# Tuning an antibody against an acidic DUF2171 surface

The starting design is an antibody Fv modelled against a helix and neighboring loops of a DUF2171 domain-containing protein from Haloarculaceae. Every structure and outcome here comes from computation rather than measurement.

Target sequence: MHSEFSDLHRGKPIVTYDGHTIGTVQEVRSDRATVERTDDHDSLTDEIKEMLGWDDEDQTHELRREDVDRYEDEKIHIRRS

Starting design: VH: QVQLVQSGAEVKKPGSSVKVSCKASGGKHNIHSISWVRQAPGQGLEWMGWIFSILEKTNYAQKFQGRVIITADESSNTAYMELNSLKSEDTAVYYCAKPKKIPSPKLGNRTIIVGFIWGQGTMVTVSS VL: DIVLTQTPLSLPVSLGDQASISCRSSQSFVSSNGNTKLHWYLQKPGQSPKLLIYKVSNRLSGVPDRFSGSGSGTDFTLKISRVEAEDLGVYFCSQAYRIFNSTFGAGTKLELK

The two are predicted to dock like this:
Amino acid sequence: MHSEFSDLHRGKPIVTYDGHTIGTVQEVRSDRATVERTDDHDSLTDEIKEMLGWDDEDQTHELRREDVDRYEDEKIHIRRS
Amino acid sequence: QVQLVQSGAEVKKPGSSVKVSCKASGGKHNIHSISWVRQAPGQGLEWMGWIFSILEKTNYAQKFQGRVIITADESSNTAYMELNSLKSEDTAVYYCAKPKKIPSPKLGNRTIIVGFIWGQGTMVTVSS
Amino acid sequence: DIVLTQTPLSLPVSLGDQASISCRSSQSFVSSNGNTKLHWYLQKPGQSPKLLIYKVSNRLSGVPDRFSGSGSGTDFTLKISRVEAEDLGVYFCSQAYRIFNSTFGAGTKLELK
Repeated sequence: MHSEFSDLHRGKPIVTYDGHTIGTVQEVRSDRATVERTDDHDSLTDEIKEMLGWDDEDQTHELRREDVDRYEDEKIHIRRS
Repeated sequence: QVQLVQSGAEVKKPGSSVKVSCKASGGKHNIHSISWVRQAPGQGLEWMGWIFSILEKTNYAQKFQGRVIITADESSNTAYMELNSLKSEDTAVYYCAKPKKIPSPKLGNRTIIVGFIWGQGTMVTVSS
Repeated sequence: DIVLTQTPLSLPVSLGDQASISCRSSQSFVSSNGNTKLHWYLQKPGQSPKLLIYKVSNRLSGVPDRFSGSGSGTDFTLKISRVEAEDLGVYFCSQAYRIFNSTFGAGTKLELK
């Protein structure tokens, strides 16, 4: 299966490759998802969010297919690069 | 408040290498990304590259590609910049920098990124 | 790449003067929420850059109110209403639309006549 967002991902966490949660899926389309970011005091995830282009004064963001490493049933992993 | 403390000044001969350290303190998990910038005497700021250590990702400015190596040791909260094949033109103050965070002035418990916080700088002098 | 052009490159003043420093960008970099991540730093002699103004016009805590930033689009200005000796040094504008693709102006040296 190639990587696609589906309605089953709604409400699932988006995680870094090492398991830190950066947000949750709100709405989905095949090539992208709308994401609610988590607030996180750890600088670990803030810089990842900046790498994704997530403005730190917004609450919702876009996650595109090219940002995803893999789609699991209970979570979505973002690419390292 | 995060602080970046760099290693001391160095005097080097042309053709040699220098390795500058940058230790983060005053916060938790502080060495996830570090940028390196240099400033020749009387000149502006010149980006060299950066590391995003948890992704094991580096990016080097084209001018320094092949001569610069940026690394990080998360366990010691220390980043390093190594510049090889030194020339007299590499005489500069070398800075490490990381994204600066402040509490959002608007609402809630969020922090925002407002540019960089900088190390004190490391003077590297390359002379014959 | 977003190029920042500062003018003037050297600004001789007397203490007590007003000072005005311009920063112009090669393109707009306004975020979708309307924020413009244009920052101003002061580098005093022998020191590292220190943030003064973030997002065009916001003074960092502890920065005197004689410093003010303004601008929109591609044109930005830092003003000092009454220059004091501690204000001397080099001022840089910086854009941080993407923090890891930040760029700097060449700097404006504020110096005594």

Numbering is sequential along each chain. Antibody residues are always marked heavy or light, and all others belong to the target.

Heavy Trp50 and heavy Phe52 rest on the target helix around Met51. The long CDR-H3 loop reaches Asp39, Asp46 and Glu57, while the light chain meets the acidic stretch from Asp55 to Asp58. Each mutant is made from the working design, the best so far, and replaces it only if the calculation prefers the mutant.

## 1. Heavy Leu55→Gln

Q: Heavy Leu55, in CDR-H2, lies against Tyr17 and Arg80. What happens with a polar glutamine?

A: The substitution is predicted to strengthen binding and is carried forward. Glutamine keeps that packing and hydrogen-bonds to the Arg80 backbone, which probably explains the gain, although some polar contacts elsewhere disappear.

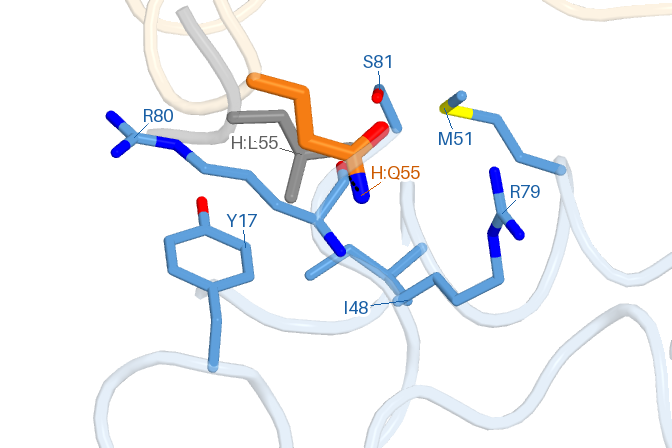
Heavy Leu55→Gln near Tyr17 and Arg80, with the old side chain gray, the new one orange and target residues blue. Dashes in these pictures mark polar contacts in a single prediction; the text counts only contacts that most of the models share.

## 2. Heavy Arg110→Gln + light Ser31→Asn

Q: In CDR-H3, heavy Arg110 pairs with Asp39 and bonds to the Asp56 and Asp58 backbones, close to the like-charged Arg37. In CDR-L1, light Ser31 hydrogen-bonds to Asp55. How do amides fare?

A: The calculation disfavors the pair. The pose shifts, with heavy Gln110 bonding to Arg37 and light Asn31 to Asp56. Losing arginine's network may outweigh any relief from repulsion, but neither substitution is tested alone.

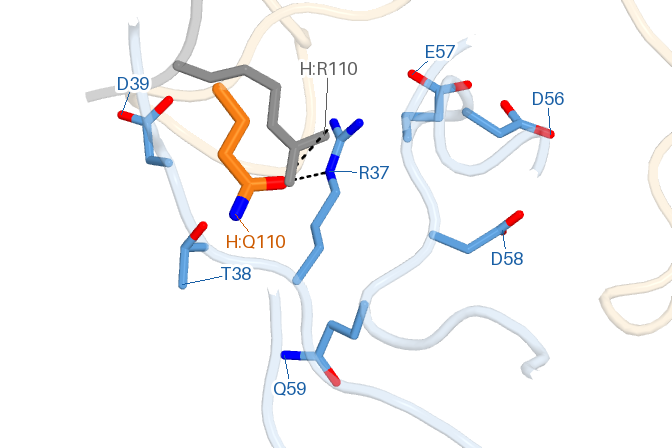
Heavy Arg110→Gln among Arg37, Asp39, Asp56 and Asp58.

## 3. Heavy Ile112→Tyr

Q: Heavy Ile112, in CDR-H3, rests on Asp56. What does tyrosine do here?

A: It is expected to reduce affinity greatly. The antibody can no longer be placed reliably, so its contacts are unknown. The ring may be too bulky.

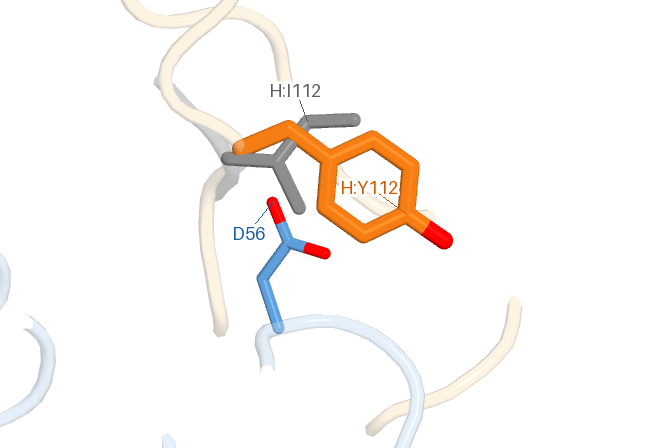
Heavy Ile112→Tyr beside Asp56, with the mutant laid onto the earlier pose.

## 4. Light Lys55→Trp

Q: Light Lys55, in CDR-L2, forms salt bridges with Asp56 and Glu57. How does a large aromatic compare?

A: This mutant is strongly disfavored by the calculation and yields no dependable pose. Lost charge pairing, added bulk or both could be responsible.

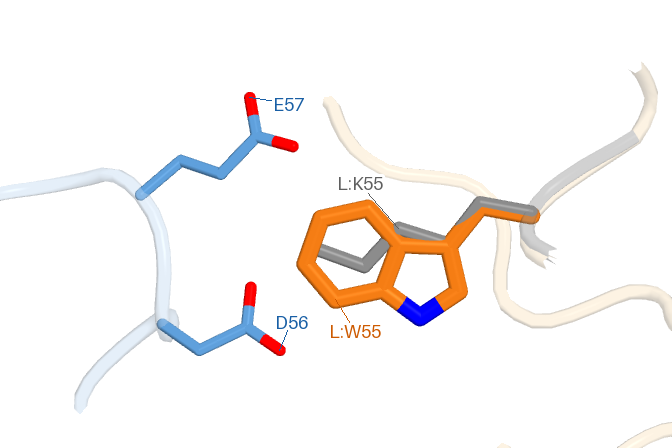
Light Lys55→Trp near Asp56 and Glu57, with the mutant laid onto the earlier pose.

## 5. Heavy Ile112→Lys

Q: What if heavy Ile112, which touches Asp56, becomes a positively charged lysine?

A: Binding is predicted to weaken sharply. Lysine pairs with Glu57, but the antibody moves and heavy Ile54 leaves Tyr17. Together with the tyrosine result, this suggests that the site suits a compact, branched side chain.

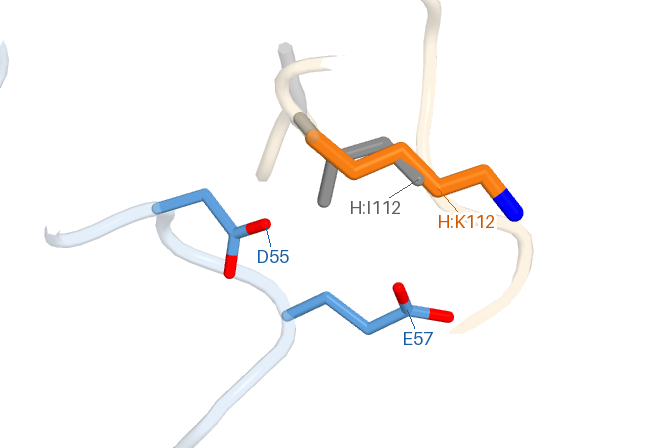
Heavy Ile112→Lys near Asp55 and Glu57, with the earlier antibody laid onto the new pose.

## 6. Heavy Lys101→Arg + light Ile99→Leu

Q: Heavy Lys101, in CDR-H3, bridges Asp46 and Glu47 and bonds to the Ser43 backbone. Light Ile99, in CDR-L3, touches Glu47 and Glu50. What follows from conservative substitutions at both?

A: Together they are predicted to be deleterious. Heavy Arg101 still pairs with Asp46 and light Leu99 still touches Glu50, but both lose Glu47. Exact shape seems to matter, though the cost cannot be assigned to either.

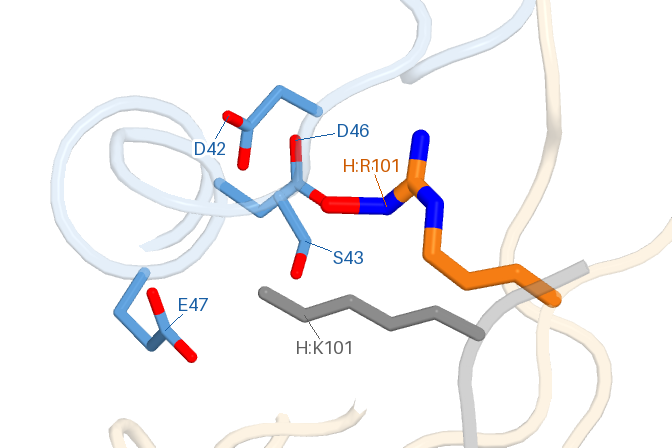
Heavy Lys101→Arg beside Ser43, Asp46 and Glu47.

## 7. Heavy Lys101→Glu

Q: What does reversing the charge of heavy Lys101, the partner of Asp46 and Glu47, do?

A: The reversal is expected to reduce affinity. The salt bridges vanish, and a shifted pose leaves the glutamate near Glu50. Repulsion from the acidic helix is a likely cause.

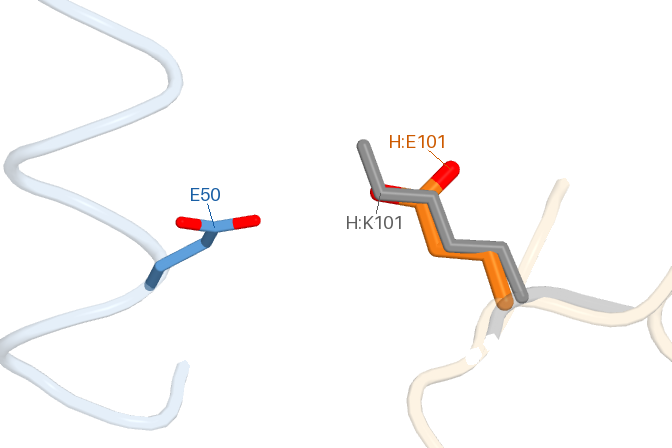
Heavy Lys101→Glu near Glu50, with the earlier antibody laid onto the new pose.

## 8. Light Ser31→His

Q: Light Ser31 hydrogen-bonds to Asp55. How does histidine fare in its place?

A: It is favored by the calculation and joins the working design. Packing against Asp55 replaces the hydrogen bond. The ring may cover the loop better, but the contacts give no clear explanation.

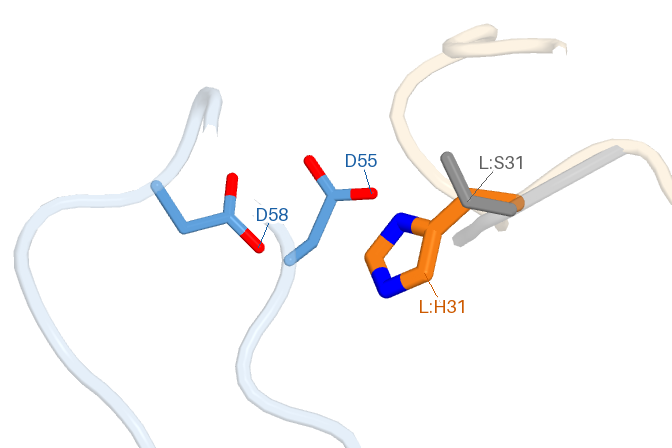
Light Ser31→His beside Asp55 and Asp58.

## 9. Light Ser32→Arg

Q: Light Ser32, in CDR-L1, makes no lasting contact with the target. What comes of placing arginine here?

A: The substitution is predicted to be neutral and is not kept. Arginine does not engage the target either, suggesting that positive charge without a partner adds little.

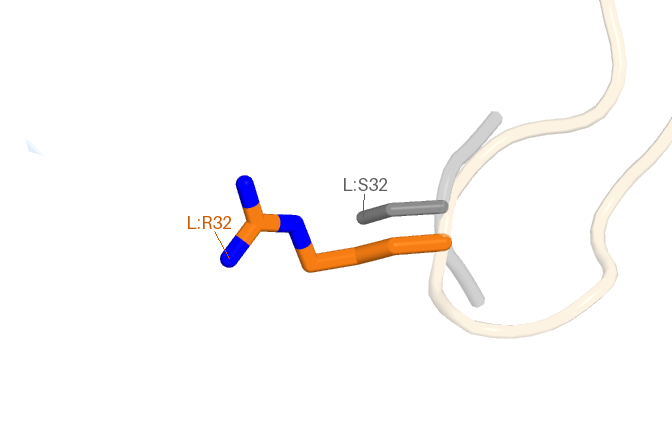
Light Ser32→Arg, with no target residue close enough to draw.

## 10. Light Asn35→Lys

Q: Light Asn35, also in CDR-L1, hydrogen-bonds to Asp55 and Asp56 and touches Glu57. How does lysine compare?

A: A large drop in affinity is expected. Lysine gains a salt bridge to Glu57 but gives up the bonds to the aspartates. The short amide probably fits this loop in a way that a long cation cannot.

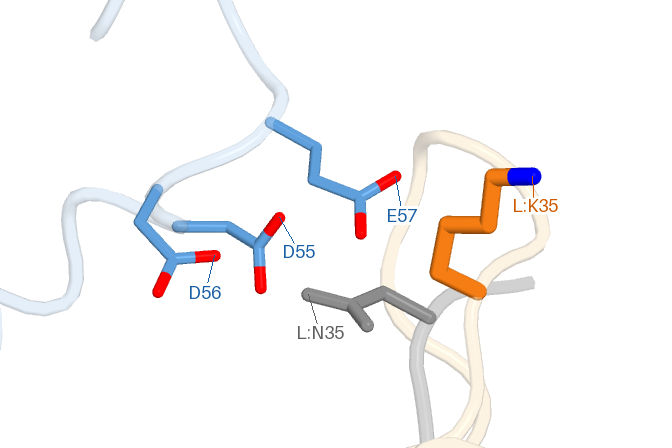
Light Asn35→Lys beside Asp55, Asp56 and Glu57.

## 11. Light Lys55→Gln

Q: Suppose light Lys55, paired with Asp56 and Glu57, becomes a polar but uncharged glutamine. What results?

A: The change is predicted to be highly deleterious. The pose shifts and glutamine only grazes Asp55. Since it adds no bulk, the missing charge is the likely cause.

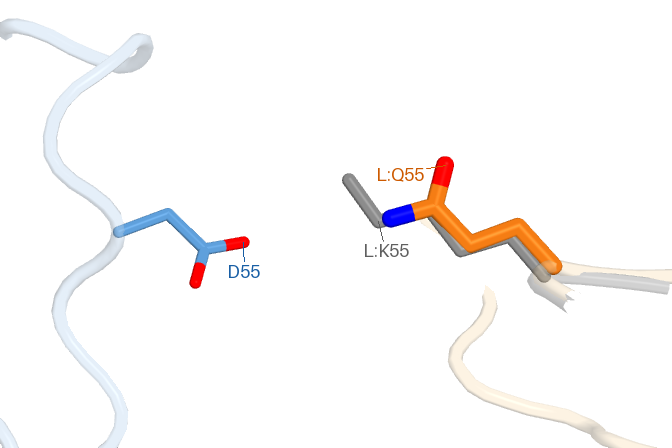
Light Lys55→Gln near Asp55, with the earlier antibody laid onto the new pose.

## 12. Heavy Lys28→Asn + heavy Phe52→Asn

Q: Heavy Lys28, in CDR-H1, has no stable target partner, while heavy Phe52, in CDR-H2, covers Glu47, Ile48 and Met51. What if both become asparagine?

A: The calculation strongly disfavors this mutant. Heavy Asn28 stays unengaged, and heavy Asn52 bonds to Glu47 in an altered pose. Lost aromatic packing is a plausible reason, although the two effects cannot be separated.

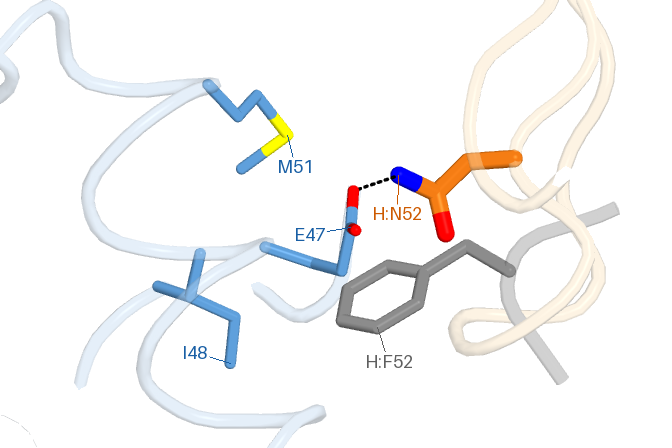
Heavy Phe52→Asn beside Glu47, Ile48 and Met51.

## 13. Heavy Thr111→Asp

Q: Heavy Thr111, in CDR-H3, sits against Asp46. What does aspartate bring?

A: It is predicted to weaken binding. Aspartate hydrogen-bonds to Ser43 but puts a negative charge beside Asp46, which probably costs more than the bond returns.

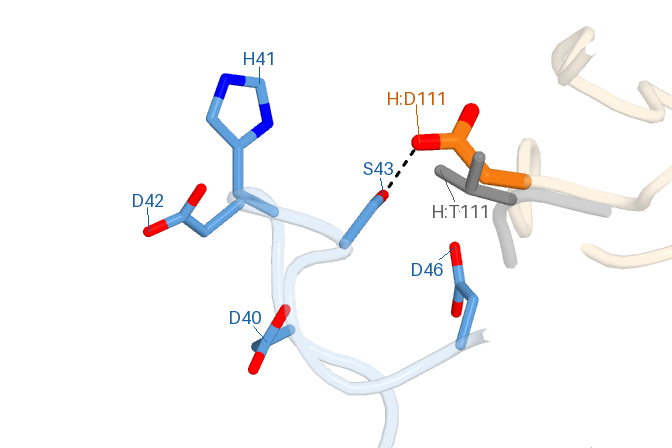
Heavy Thr111→Asp near Ser43 and Asp46.

## 14. Light Lys55→Asp

Q: How does an acid fare where light Lys55 meets Asp56 and Glu57?

A: Affinity is expected to fall steeply. The antibody shifts, and the aspartate finds no lasting partner. Tryptophan, glutamine and aspartate all remove the positive charge, which points to that charge as the need here.

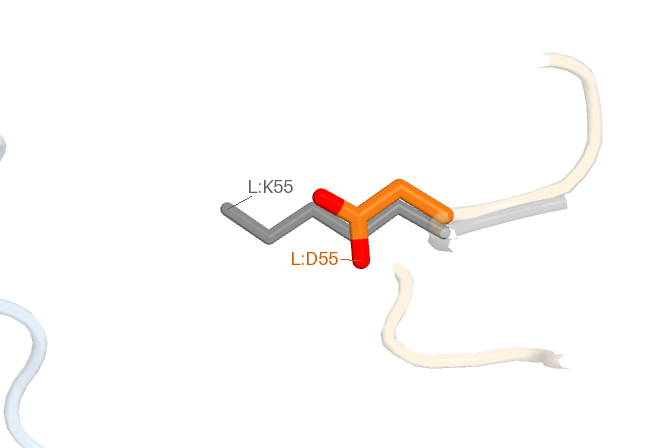
Light Lys55→Asp, with the earlier antibody laid onto the new pose and no target residue close enough to draw.

## 15. Heavy Asn30→Asp + heavy Leu107→Tyr

Q: Heavy Asn30, in CDR-H1, brushes Leu44, and heavy Leu107, in CDR-H3, lies on Glu57. What do aspartate and tyrosine change?

A: The pair is predicted to be beneficial, and both substitutions are kept. Heavy Asp30 still only skims Leu44, while heavy Tyr107 spreads across Glu57, Asp58 and Gln59 and bonds to the Glu57 backbone. That wider contact may help, but no mutant isolates it.

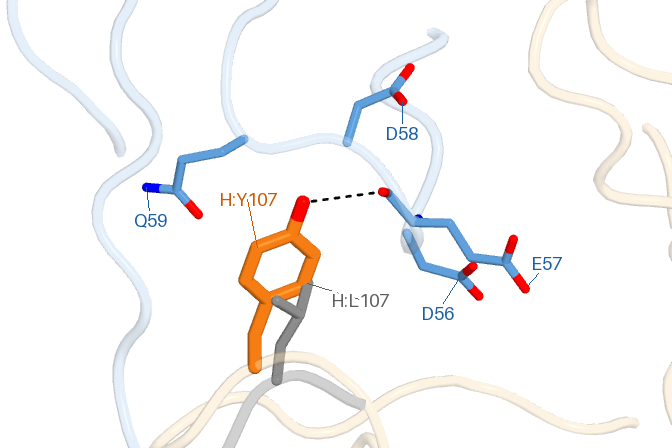
Heavy Leu107→Tyr beside Glu57, Asp58 and Gln59.

## 16. Heavy Ile113→Ser

Q: Heavy Ile113, in CDR-H3, leans on Asp46 and Glu47. How does a small polar residue compare?

A: Serine is disfavored by the calculation. It hydrogen-bonds to Glu50 but loses the packing, suggesting that even acidic residues offer useful surface to a nonpolar side chain.

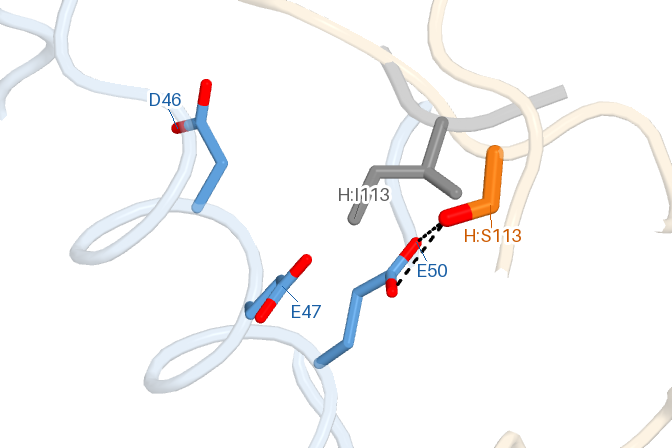
Heavy Ile113→Ser near Asp46, Glu47 and Glu50.

## 17. Heavy Lys57→Leu

Q: Heavy Lys57, in CDR-H2, touches Met51. What happens with leucine?

A: The substitution is predicted to weaken binding greatly. Leucine meets Arg80 in a shifted pose, heavy Trp50 leaves Met51, and heavy Glu56 loses its salt bridge to Arg80. The contacts do not reveal why the pose changes.

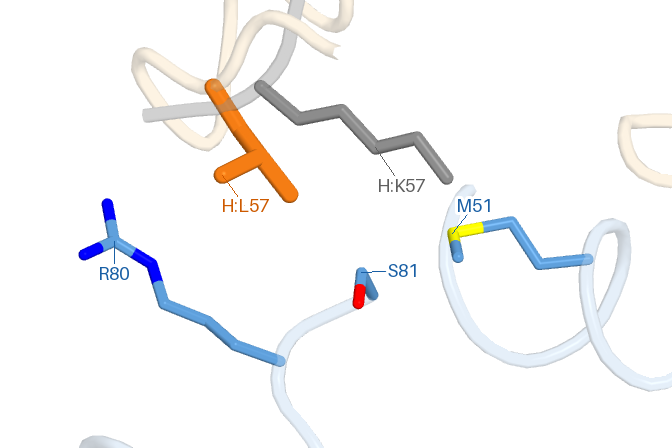
Heavy Lys57→Leu near Met51, Arg80 and Ser81.

## 18. Heavy Thr111→Ile + light Asn33→Leu

Q: Heavy Thr111 now hydrogen-bonds to Asp46, and light Asn33, in CDR-L1, to Asp55 and Asp58. How do nonpolar replacements fare?

A: They are predicted to be strongly deleterious together. Heavy Ile111 rests against His41 and Asp46, and light Leu33 against His61. Neither side chain can donate a hydrogen bond, which likely leaves the aspartates less well partnered, though each substitution's share is unknown.

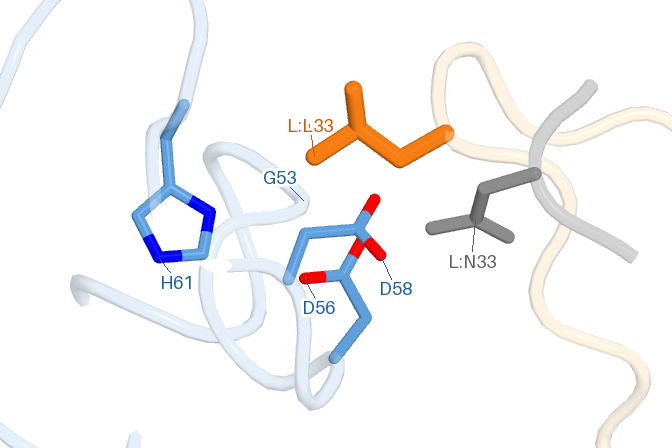
Light Asn33→Leu near Asp56, Asp58 and His61, with the earlier antibody laid onto the new pose.

## What this target wants

The best design carries heavy Asn30→Asp + heavy Leu55→Gln + heavy Leu107→Tyr + light Ser31→His. Its interface is modelled with confidence, and it is predicted to bind far more strongly than the starting design.

Final design: VH: QVQLVQSGAEVKKPGSSVKVSCKASGGKHDIHSISWVRQAPGQGLEWMGWIFSIQEKTNYAQKFQGRVIITADESSNTAYMELNSLKSEDTAVYYCAKPKKIPSPKYGNRTIIVGFIWGQGTMVTVSS VL: DIVLTQTPLSLPVSLGDQASISCRSSQSFVHSNGNTKLHWYLQKPGQSPKLLIYKVSNRLSGVPDRFSGSGSGTDFTLKISRVEAEDLGVYFCSQAYRIFNSTFGAGTKLELK

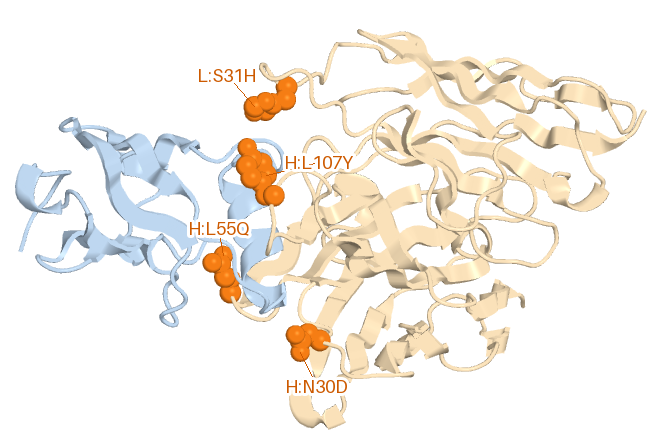
The final complex, with the target pale blue, the antibody pale orange and the side chains that differ from the start as orange spheres.

On the acidic loop from Asp55 to Asp58, the predictions favor precisely placed charges and hydrogen-bond donors, most clearly light Lys55 and light Asn35. They also favor packing by heavy Ile112 and light His31. Heavy Tyr107, heavy Arg110 and light Asn33 appear to suit this loop too, although their evidence comes only from paired substitutions.

Along the helix, the predictions favor the charge of heavy Lys101, a small neutral donor at heavy Thr111 and nonpolar packing by heavy Ile113. Around Met51, the preferred model keeps heavy Lys57 and the aromatic rings of heavy Trp50 and heavy Phe52. Nearby, heavy Gln55 supplies an amide for the Arg80 backbone.

The calculations argue against putting acids beside Asp46 and Glu47, removing well-paired positive charges, and trading snug packing for an isolated polar bond. Acidic as this target is, they also give no reward for adding positive charge where it lacks a partner or displaces a side chain that already fits.